Minibinder variants against an Xre/MbcA/ParS-like antitoxin

The target is a Burkholderiales protein containing an antitoxin Xre/MbcA/ParS-like toxin-binding domain: MATPRIPEKKPARPAARAARPHIGTNGIGAWPDDLALFMQLDPIAQSREIRTGLESNIIGRVAAEVLKTSVQSLLAYLRIPSSTVTRKLAAGERLSSGESDRVSRVLLVHAHAADVFESRDIAAQWMQAPHAELGGESPVAMLDTQTGYDAVQRILQRIEYGVGV

The starting design is a 78-residue minibinder: SPSEAVSEKALRAILVTLYFDFTDMGMPKEAELIVENVKKLWGGTKEERKAAQKILLKYYDLMSPWQKKALNLMFAEV

The two are predicted to dock like this:
Amino acid sequence: MATPRIPEKKPARPAARAARPHIGTNGIGAWPDDLALFMQLDPIAQSREIRTGLESNIIGRVAAEVLKTSVQSLLAYLRIPSSTVTRKLAAGERLSSGESDRVSRVLLVHAHAADVFESRDIAAQWMQAPHAELGGESPVAMLDTQTGYDAVQRILQRIEYGVGV
Amino acid sequence: SPSEAVSEKALRAILVTLYFDFTDMGMPKEAELIVENVKKLWGGTKEERKAAQKILLKYYDLMSPWQKKALNLMFAEV
């Protein structure tokens, strides 16, 4: 539900001290492409944004634009209760640092997979398919923990650097 | 052409996943056959691509949905 804050127009004259946009301070509302801006940050800046908490509306955007799946599926993968996200959306509340960390792992793994397969769509499908190396779990379902994230990244590294082909 | 639909980098990644998947299913000879024929589908002559497609369709239902999508891009160019 509730739209996150809308980016404020920068002041025109007088001699404005240029405001530096800060992705984690989406207090001026949603930038036109918040996902791209987050992914362009260096890791230290990303860590700060995660600690601050991502806007709760990022859940819907990641589900629709990154994974091409339902919000319910994304929350089930990440083991985030849907009632928690519904309440935060209605209140305009940010995600917790833990919830934000899980969402950021989806973005980071998807970017790596998209580079490996050179397709955002194939990467999204790969992340949602069961994998025997993960005990039948999908890569995205492993991202609620750091250990699962590390396992998924090792699989992508093996695919990227190849054996037997 | 299939090589315009799927880059060489993407091809290698797809080949690795097919090889691992079929080997893990206990089908190492099929894994080799599949890899050989995906390479022919990607970069072979028109006749080689048609023959490769016919062979690959025998194993298609065992592939992951994302592997099928990648192959379908190449099949559309045969």

The site is a hydrophobic patch around target Phe117, bordered by acidic residues, and the binder meets it mainly with helices 1 and 4. All structures are predicted, and each effect comes from comparing computed interface scores, not from measurement. Each trial mutates the reference, meaning the best design so far, and its mutations are kept only if it scores higher.

Trial 1 combines A13V and W66M. Binder Ala13, on helix 1, rests against target Val116 and Phe117, while Trp66, on helix 4, meets target Phe117, Ile122, Gln125 and Trp126. Predicted affinity falls sharply. No reliable pose emerges, and this trial cannot separate the two mutations.

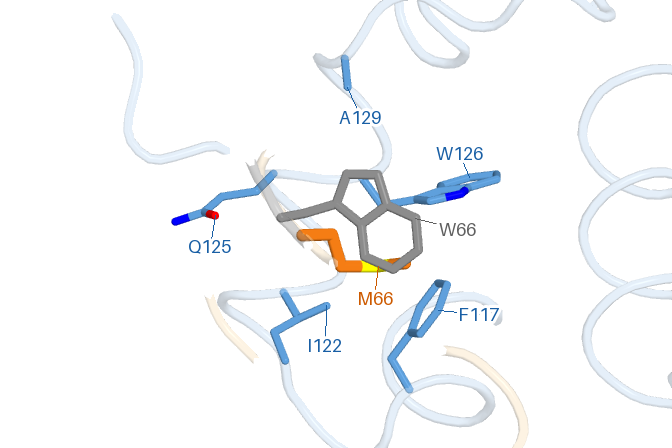
W66M overlaid on the earlier pose, with the old side chain gray, the new one orange and target residues, including Phe117 and Trp126, blue. Here and below, any dashes link polar atoms that lie close in one sampled model; the description keeps to bonds found in a majority of the models.

Trial 2 makes S7K in a binder loop, where the serine hydrogen-bonds to target Glu118. The variant scores far below the reference and cannot be placed with confidence. Lysine might seem to suit a glutamate, but the short hydroxyl contact may matter more than charge.

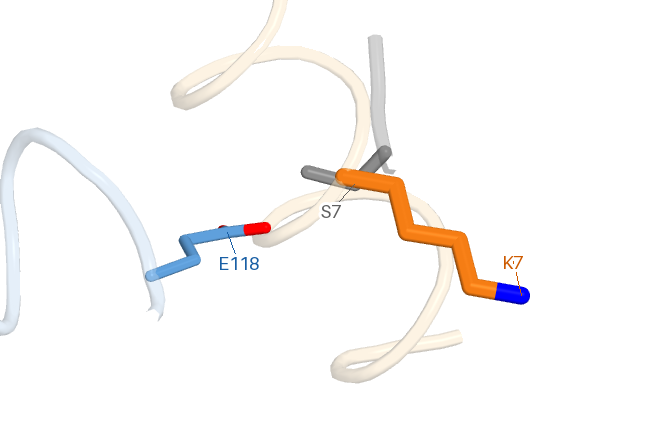
S7K overlaid on the earlier pose, beside target Glu118.

Trial 3 tests A13V alone, changing the methyl group that lies against target Val116 and Phe117. This is predicted to impair binding severely, and the pose is uncertain. Valine probably needs more room than is available, and it suffices to explain trial 1.

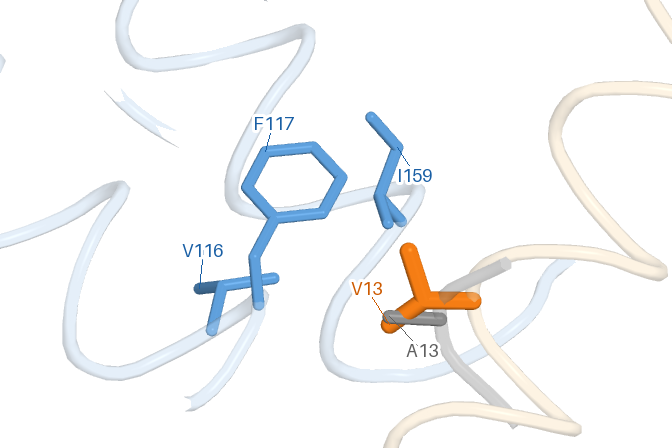
A13V with target Val116, Phe117 and Ile159.

Trial 4 introduces T17M on helix 1, where the threonine contacts target Phe117 and Ile159. The variant is inferior by the score. There is no dependable pose to inspect, though the longer side chain may crowd the patch.

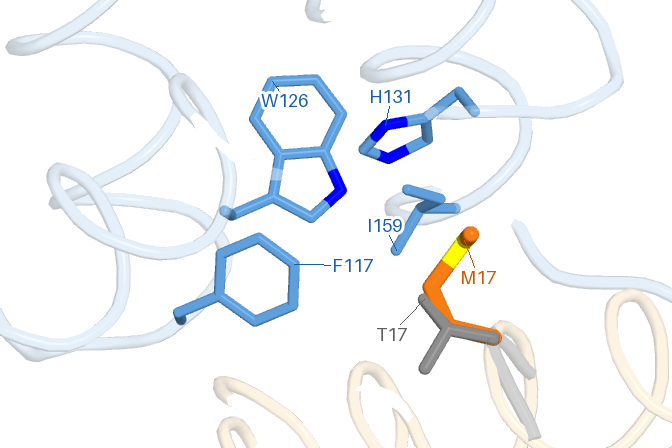
T17M overlaid on the earlier pose, among target Phe117, Trp126 and Ile159.

Trial 5, F20E, replaces a helix 1 phenylalanine that only grazes target Val163. Predicted affinity rises, and the variant becomes the reference. Binder Glu20 makes no consistent target contact in this model, so the contacts leave the gain unexplained.

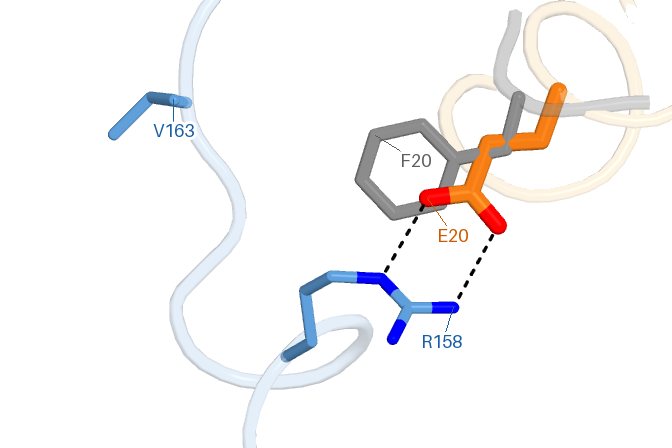
F20E with target Arg158 and Val163.

Trial 6 makes A5K at a binder loop position with no regular target partner. The score is about level with the reference. The pose shifts, but the lysine finds no partner either, and alanine stays.

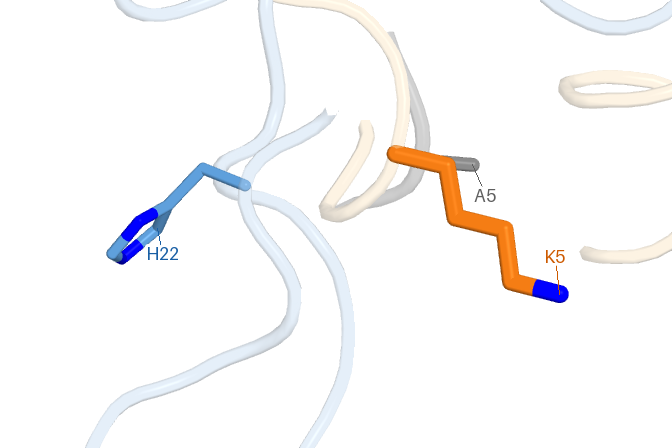
A5K with target His22.

Trial 7 pairs E20L with L73G on helix 4; neither old residue holds a lasting contact with the target. The pair scores below the reference. Binder Leu20 brushes target Arg158, Gly73 remains unengaged, and binder Lys69 loses its packing against target Gln125. Removing a negative charge near arginine could be costly, as could putting flexible glycine in a helix.

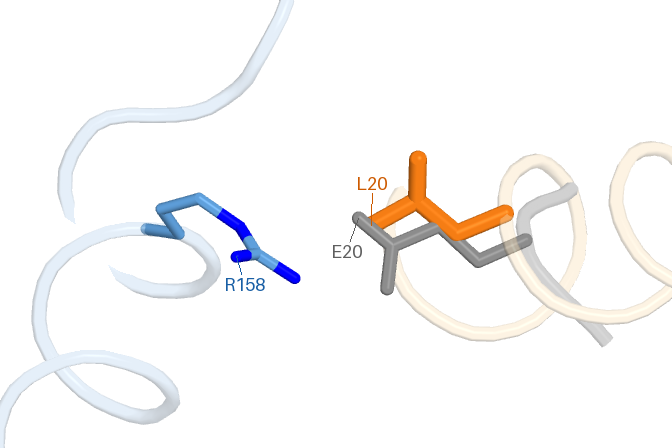
E20L with target Arg158.

Trial 8 makes W66F, exchanging the ring that touches target Phe117, Ile122, Gln125 and Trp126. The mutation is predicted to improve binding and is carried forward. The pose shifts, and binder Phe66 keeps those partners while adding target Ala129. The smaller ring may let helix 4 settle more snugly.

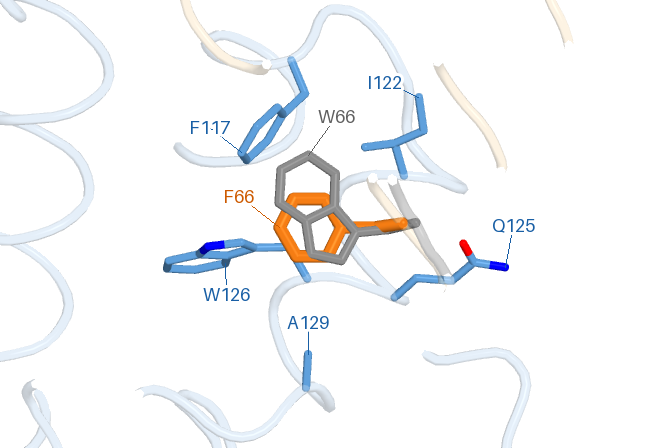
W66F among target Phe117, Ile122, Gln125, Trp126 and Ala129.

Trial 9, A10G, removes a helix 1 methyl group in faint contact with target Val116, Phe117 and Glu118. The variant is superior by the score and becomes the reference. Glycine skims the same residues, while binder Ser7 now packs against target Glu118. A closer approach may outweigh glycine's usual cost to helix stability.

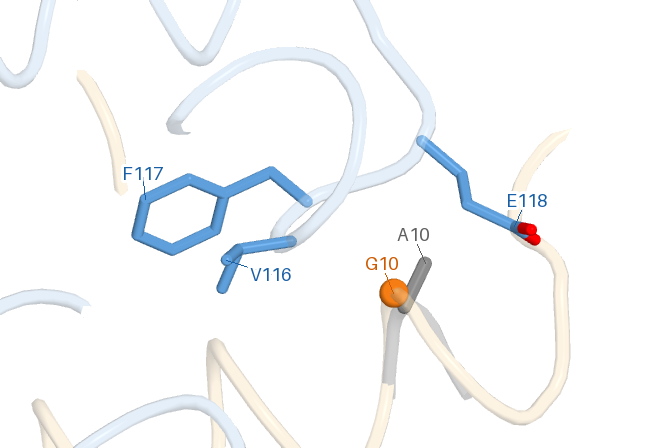
A10G with target Val116, Phe117 and Glu118.

Trial 10 makes A13S, adding a hydroxyl where alanine meets target Val116 and Phe117. Predicted affinity drops steeply, leaving no trustworthy pose. Taken with valine, this suggests a tight, nonpolar space that resists even a small addition.

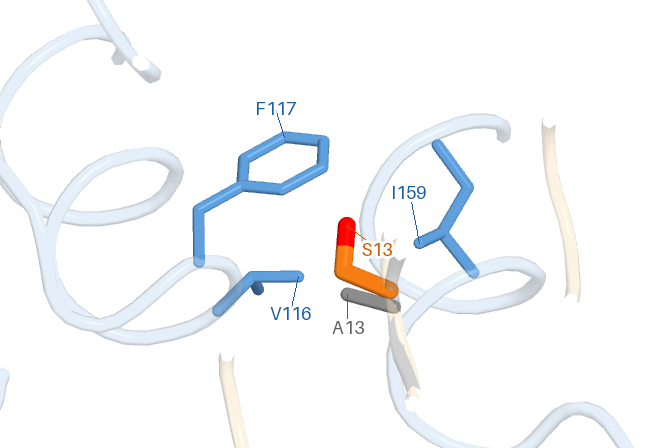
A13S overlaid on the earlier pose, with target Val116, Phe117 and Ile159.

Trial 11 introduces K9R on helix 1. The lysine forms a salt bridge with target Asp115, hydrogen-bonds to its backbone and leans on target Glu118. The variant scores below the reference. Arginine keeps these contacts and adds salt bridges to target Glu118 and Glu160, but binder Ser7 loses its packing on Glu118. Exposed salt bridges often contribute little, and these may not repay the disturbance.

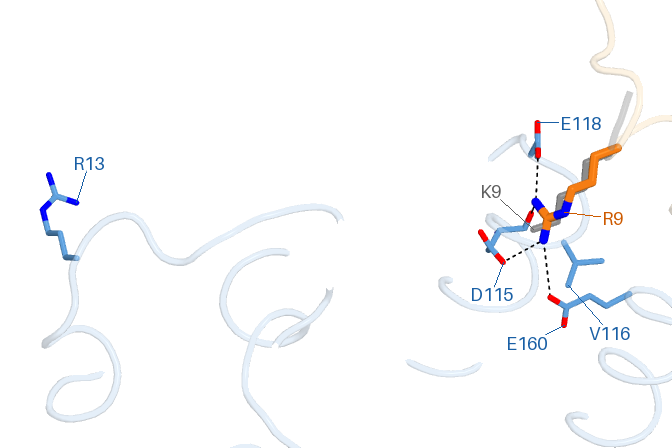
K9R with target Asp115, Glu118 and Glu160.

Trial 12 combines A13Y and K69N. The alanine faces target Val116 and Phe117, and the helix 4 lysine lies along target Asp121, Ile122 and Gln125. Together they are predicted to impair binding greatly, and no clear pose results. Crowding at binder position 13 is plausible, although the asparagine's share is unknown.

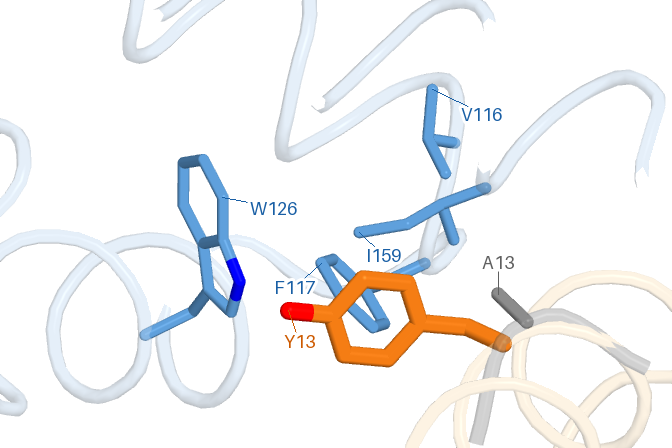
A13Y overlaid on the earlier pose, with target Val116, Phe117, Trp126 and Ile159.

Trial 13 combines F66Y and K69T. The phenylalanine contacts target Phe117, Ile122, Gln125, Trp126 and Ala129, and the lysine contacts target Asp121, Ile122 and Gln125. The pair scores above the reference, and both are kept. Binder Tyr66 retains the ring's partners, while Thr69 gives up target Asp121, stays against Ile122 and hydrogen-bonds to Gln125. That bond may help, but neither mutation can be credited alone.

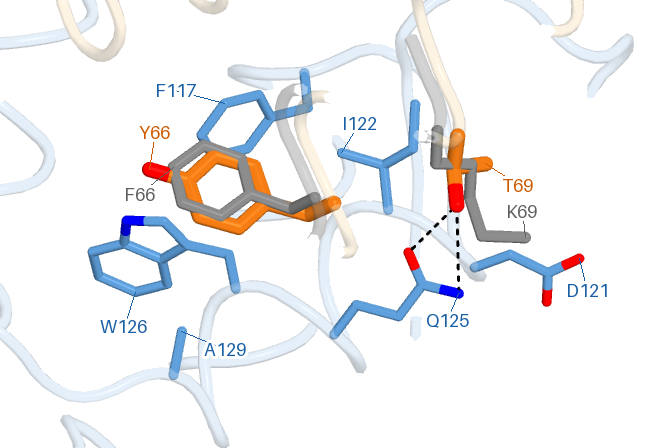
F66Y and K69T with target Phe117, Asp121, Ile122, Gln125 and Trp126.

Trial 14 makes L73K, replacing a leucine with no persistent target contact. Predicted affinity is essentially unchanged, so leucine stays. The lysine forms a salt bridge with target Asp121, perhaps too exposed to water to add much.

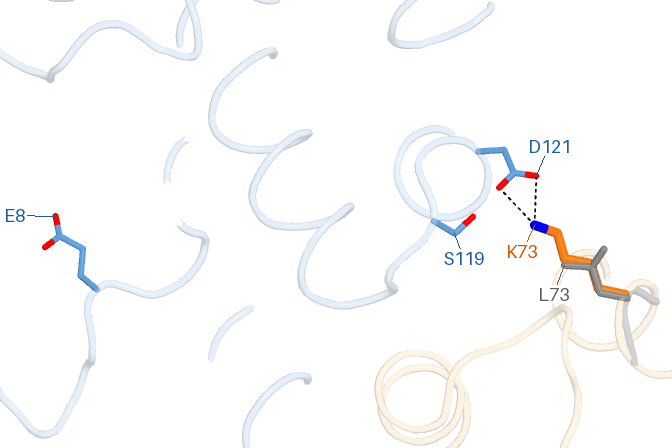
L73K with target Ser119 and Asp121.

Trial 15 pairs A13W with A70L. Binder Ala13 sits against target Val116 and Phe117, and Ala70, on helix 4, just reaches target Ile122. The variant is far inferior by the score, and its placement is unresolved. Both mutations add bulk, and either could hold the helices off the target.

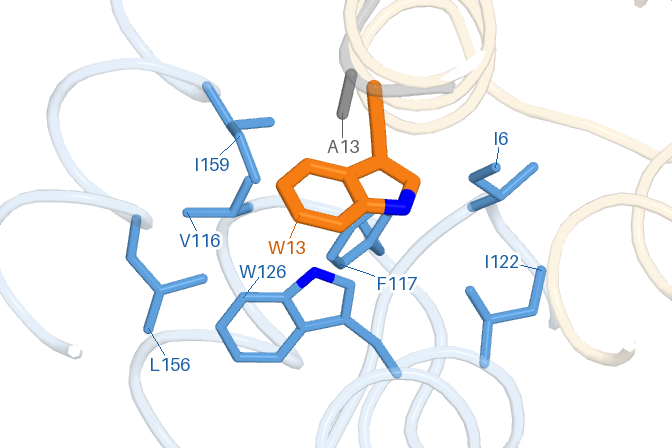
A13W overlaid on the earlier pose, with target Val116, Phe117, Trp126 and Ile159.

Trial 16 combines K9Q and Y66N. The lysine engages target Asp115 and Glu118, and the tyrosine covers the patch around target Phe117 and Trp126. Predicted affinity falls a long way, with no credible pose. Loss of the charge, the ring or both could be responsible.

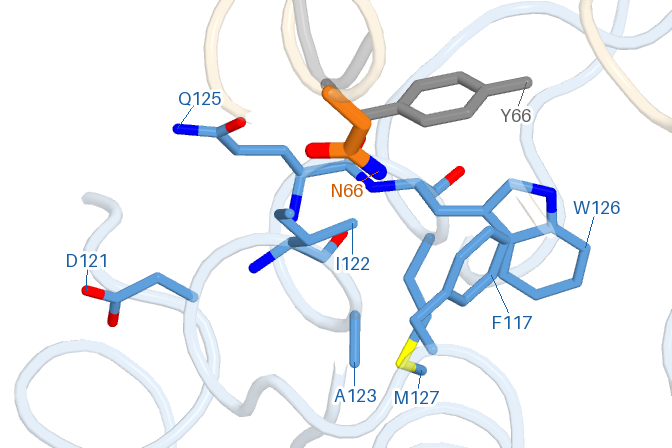
Y66N overlaid on the earlier pose, with target Phe117, Ile122, Gln125 and Trp126.

Trial 17 combines T17L and Y66M. The threonine touches target Phe117 and Ile159, and the tyrosine touches target Phe117, Ile122, Gln125, Trp126 and Ala129. The pair scores far below the reference. Leucine keeps the threonine's partners, while methionine loses target Ala129 and gains a backbone hydrogen bond with Gln125. Binder Ile14 also loses target Phe117, and binder Val16 loses target Ile159 and Val165. Helix 1 seems less well seated, though either mutation could be the cause.

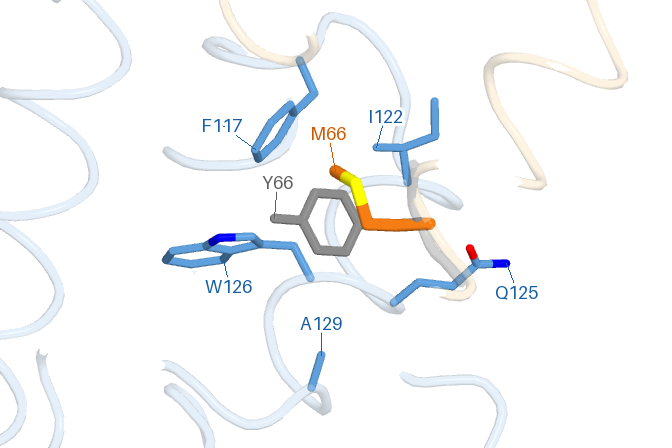
Y66M with target Phe117, Ile122, Gln125, Trp126 and Ala129.

The best design overall comes from trial 13 and carries A10G, F20E, W66Y and K69T relative to the start: SPSEAVSEKGLRAILVTLYEDFTDMGMPKEAELIVENVKKLWGGTKEERKAAQKILLKYYDLMSPYQKTALNLMFAEV

It scores far above the starting design, and its interface is predicted with confidence. In this model binder Glu20 forms a salt bridge with target Arg158, a possible reason for its benefit that is not seen in trial 5.

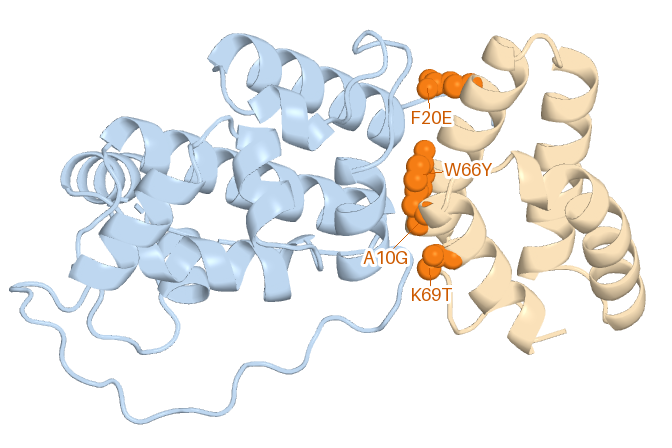
The whole final complex, with the target pale blue, the binder pale orange and side chains that differ from the start as orange spheres.

The predictions favor a binder that fits closely around target Phe117. On helix 1, that means alanine at position 13, glycine over alanine at 10 and compact threonine at 17, with binder Ile14, Leu15, Val16 and Tyr19 supplying further packing that these trials do not vary. On helix 4, they favor an aromatic ring at 66: phenylalanine over tryptophan and, best of those tried, tyrosine together with threonine at 69. At the rim, they favor binder Ser7 for target Glu118, Lys9 for target Asp115 and Glu20 near target Arg158. They argue against anything larger than alanine at 13, long side chains at 17, lysine at 7 and probably the loss of the ring at 66. Extra salt bridges, as from binder Arg9 or Lys73, do not by themselves raise predicted affinity.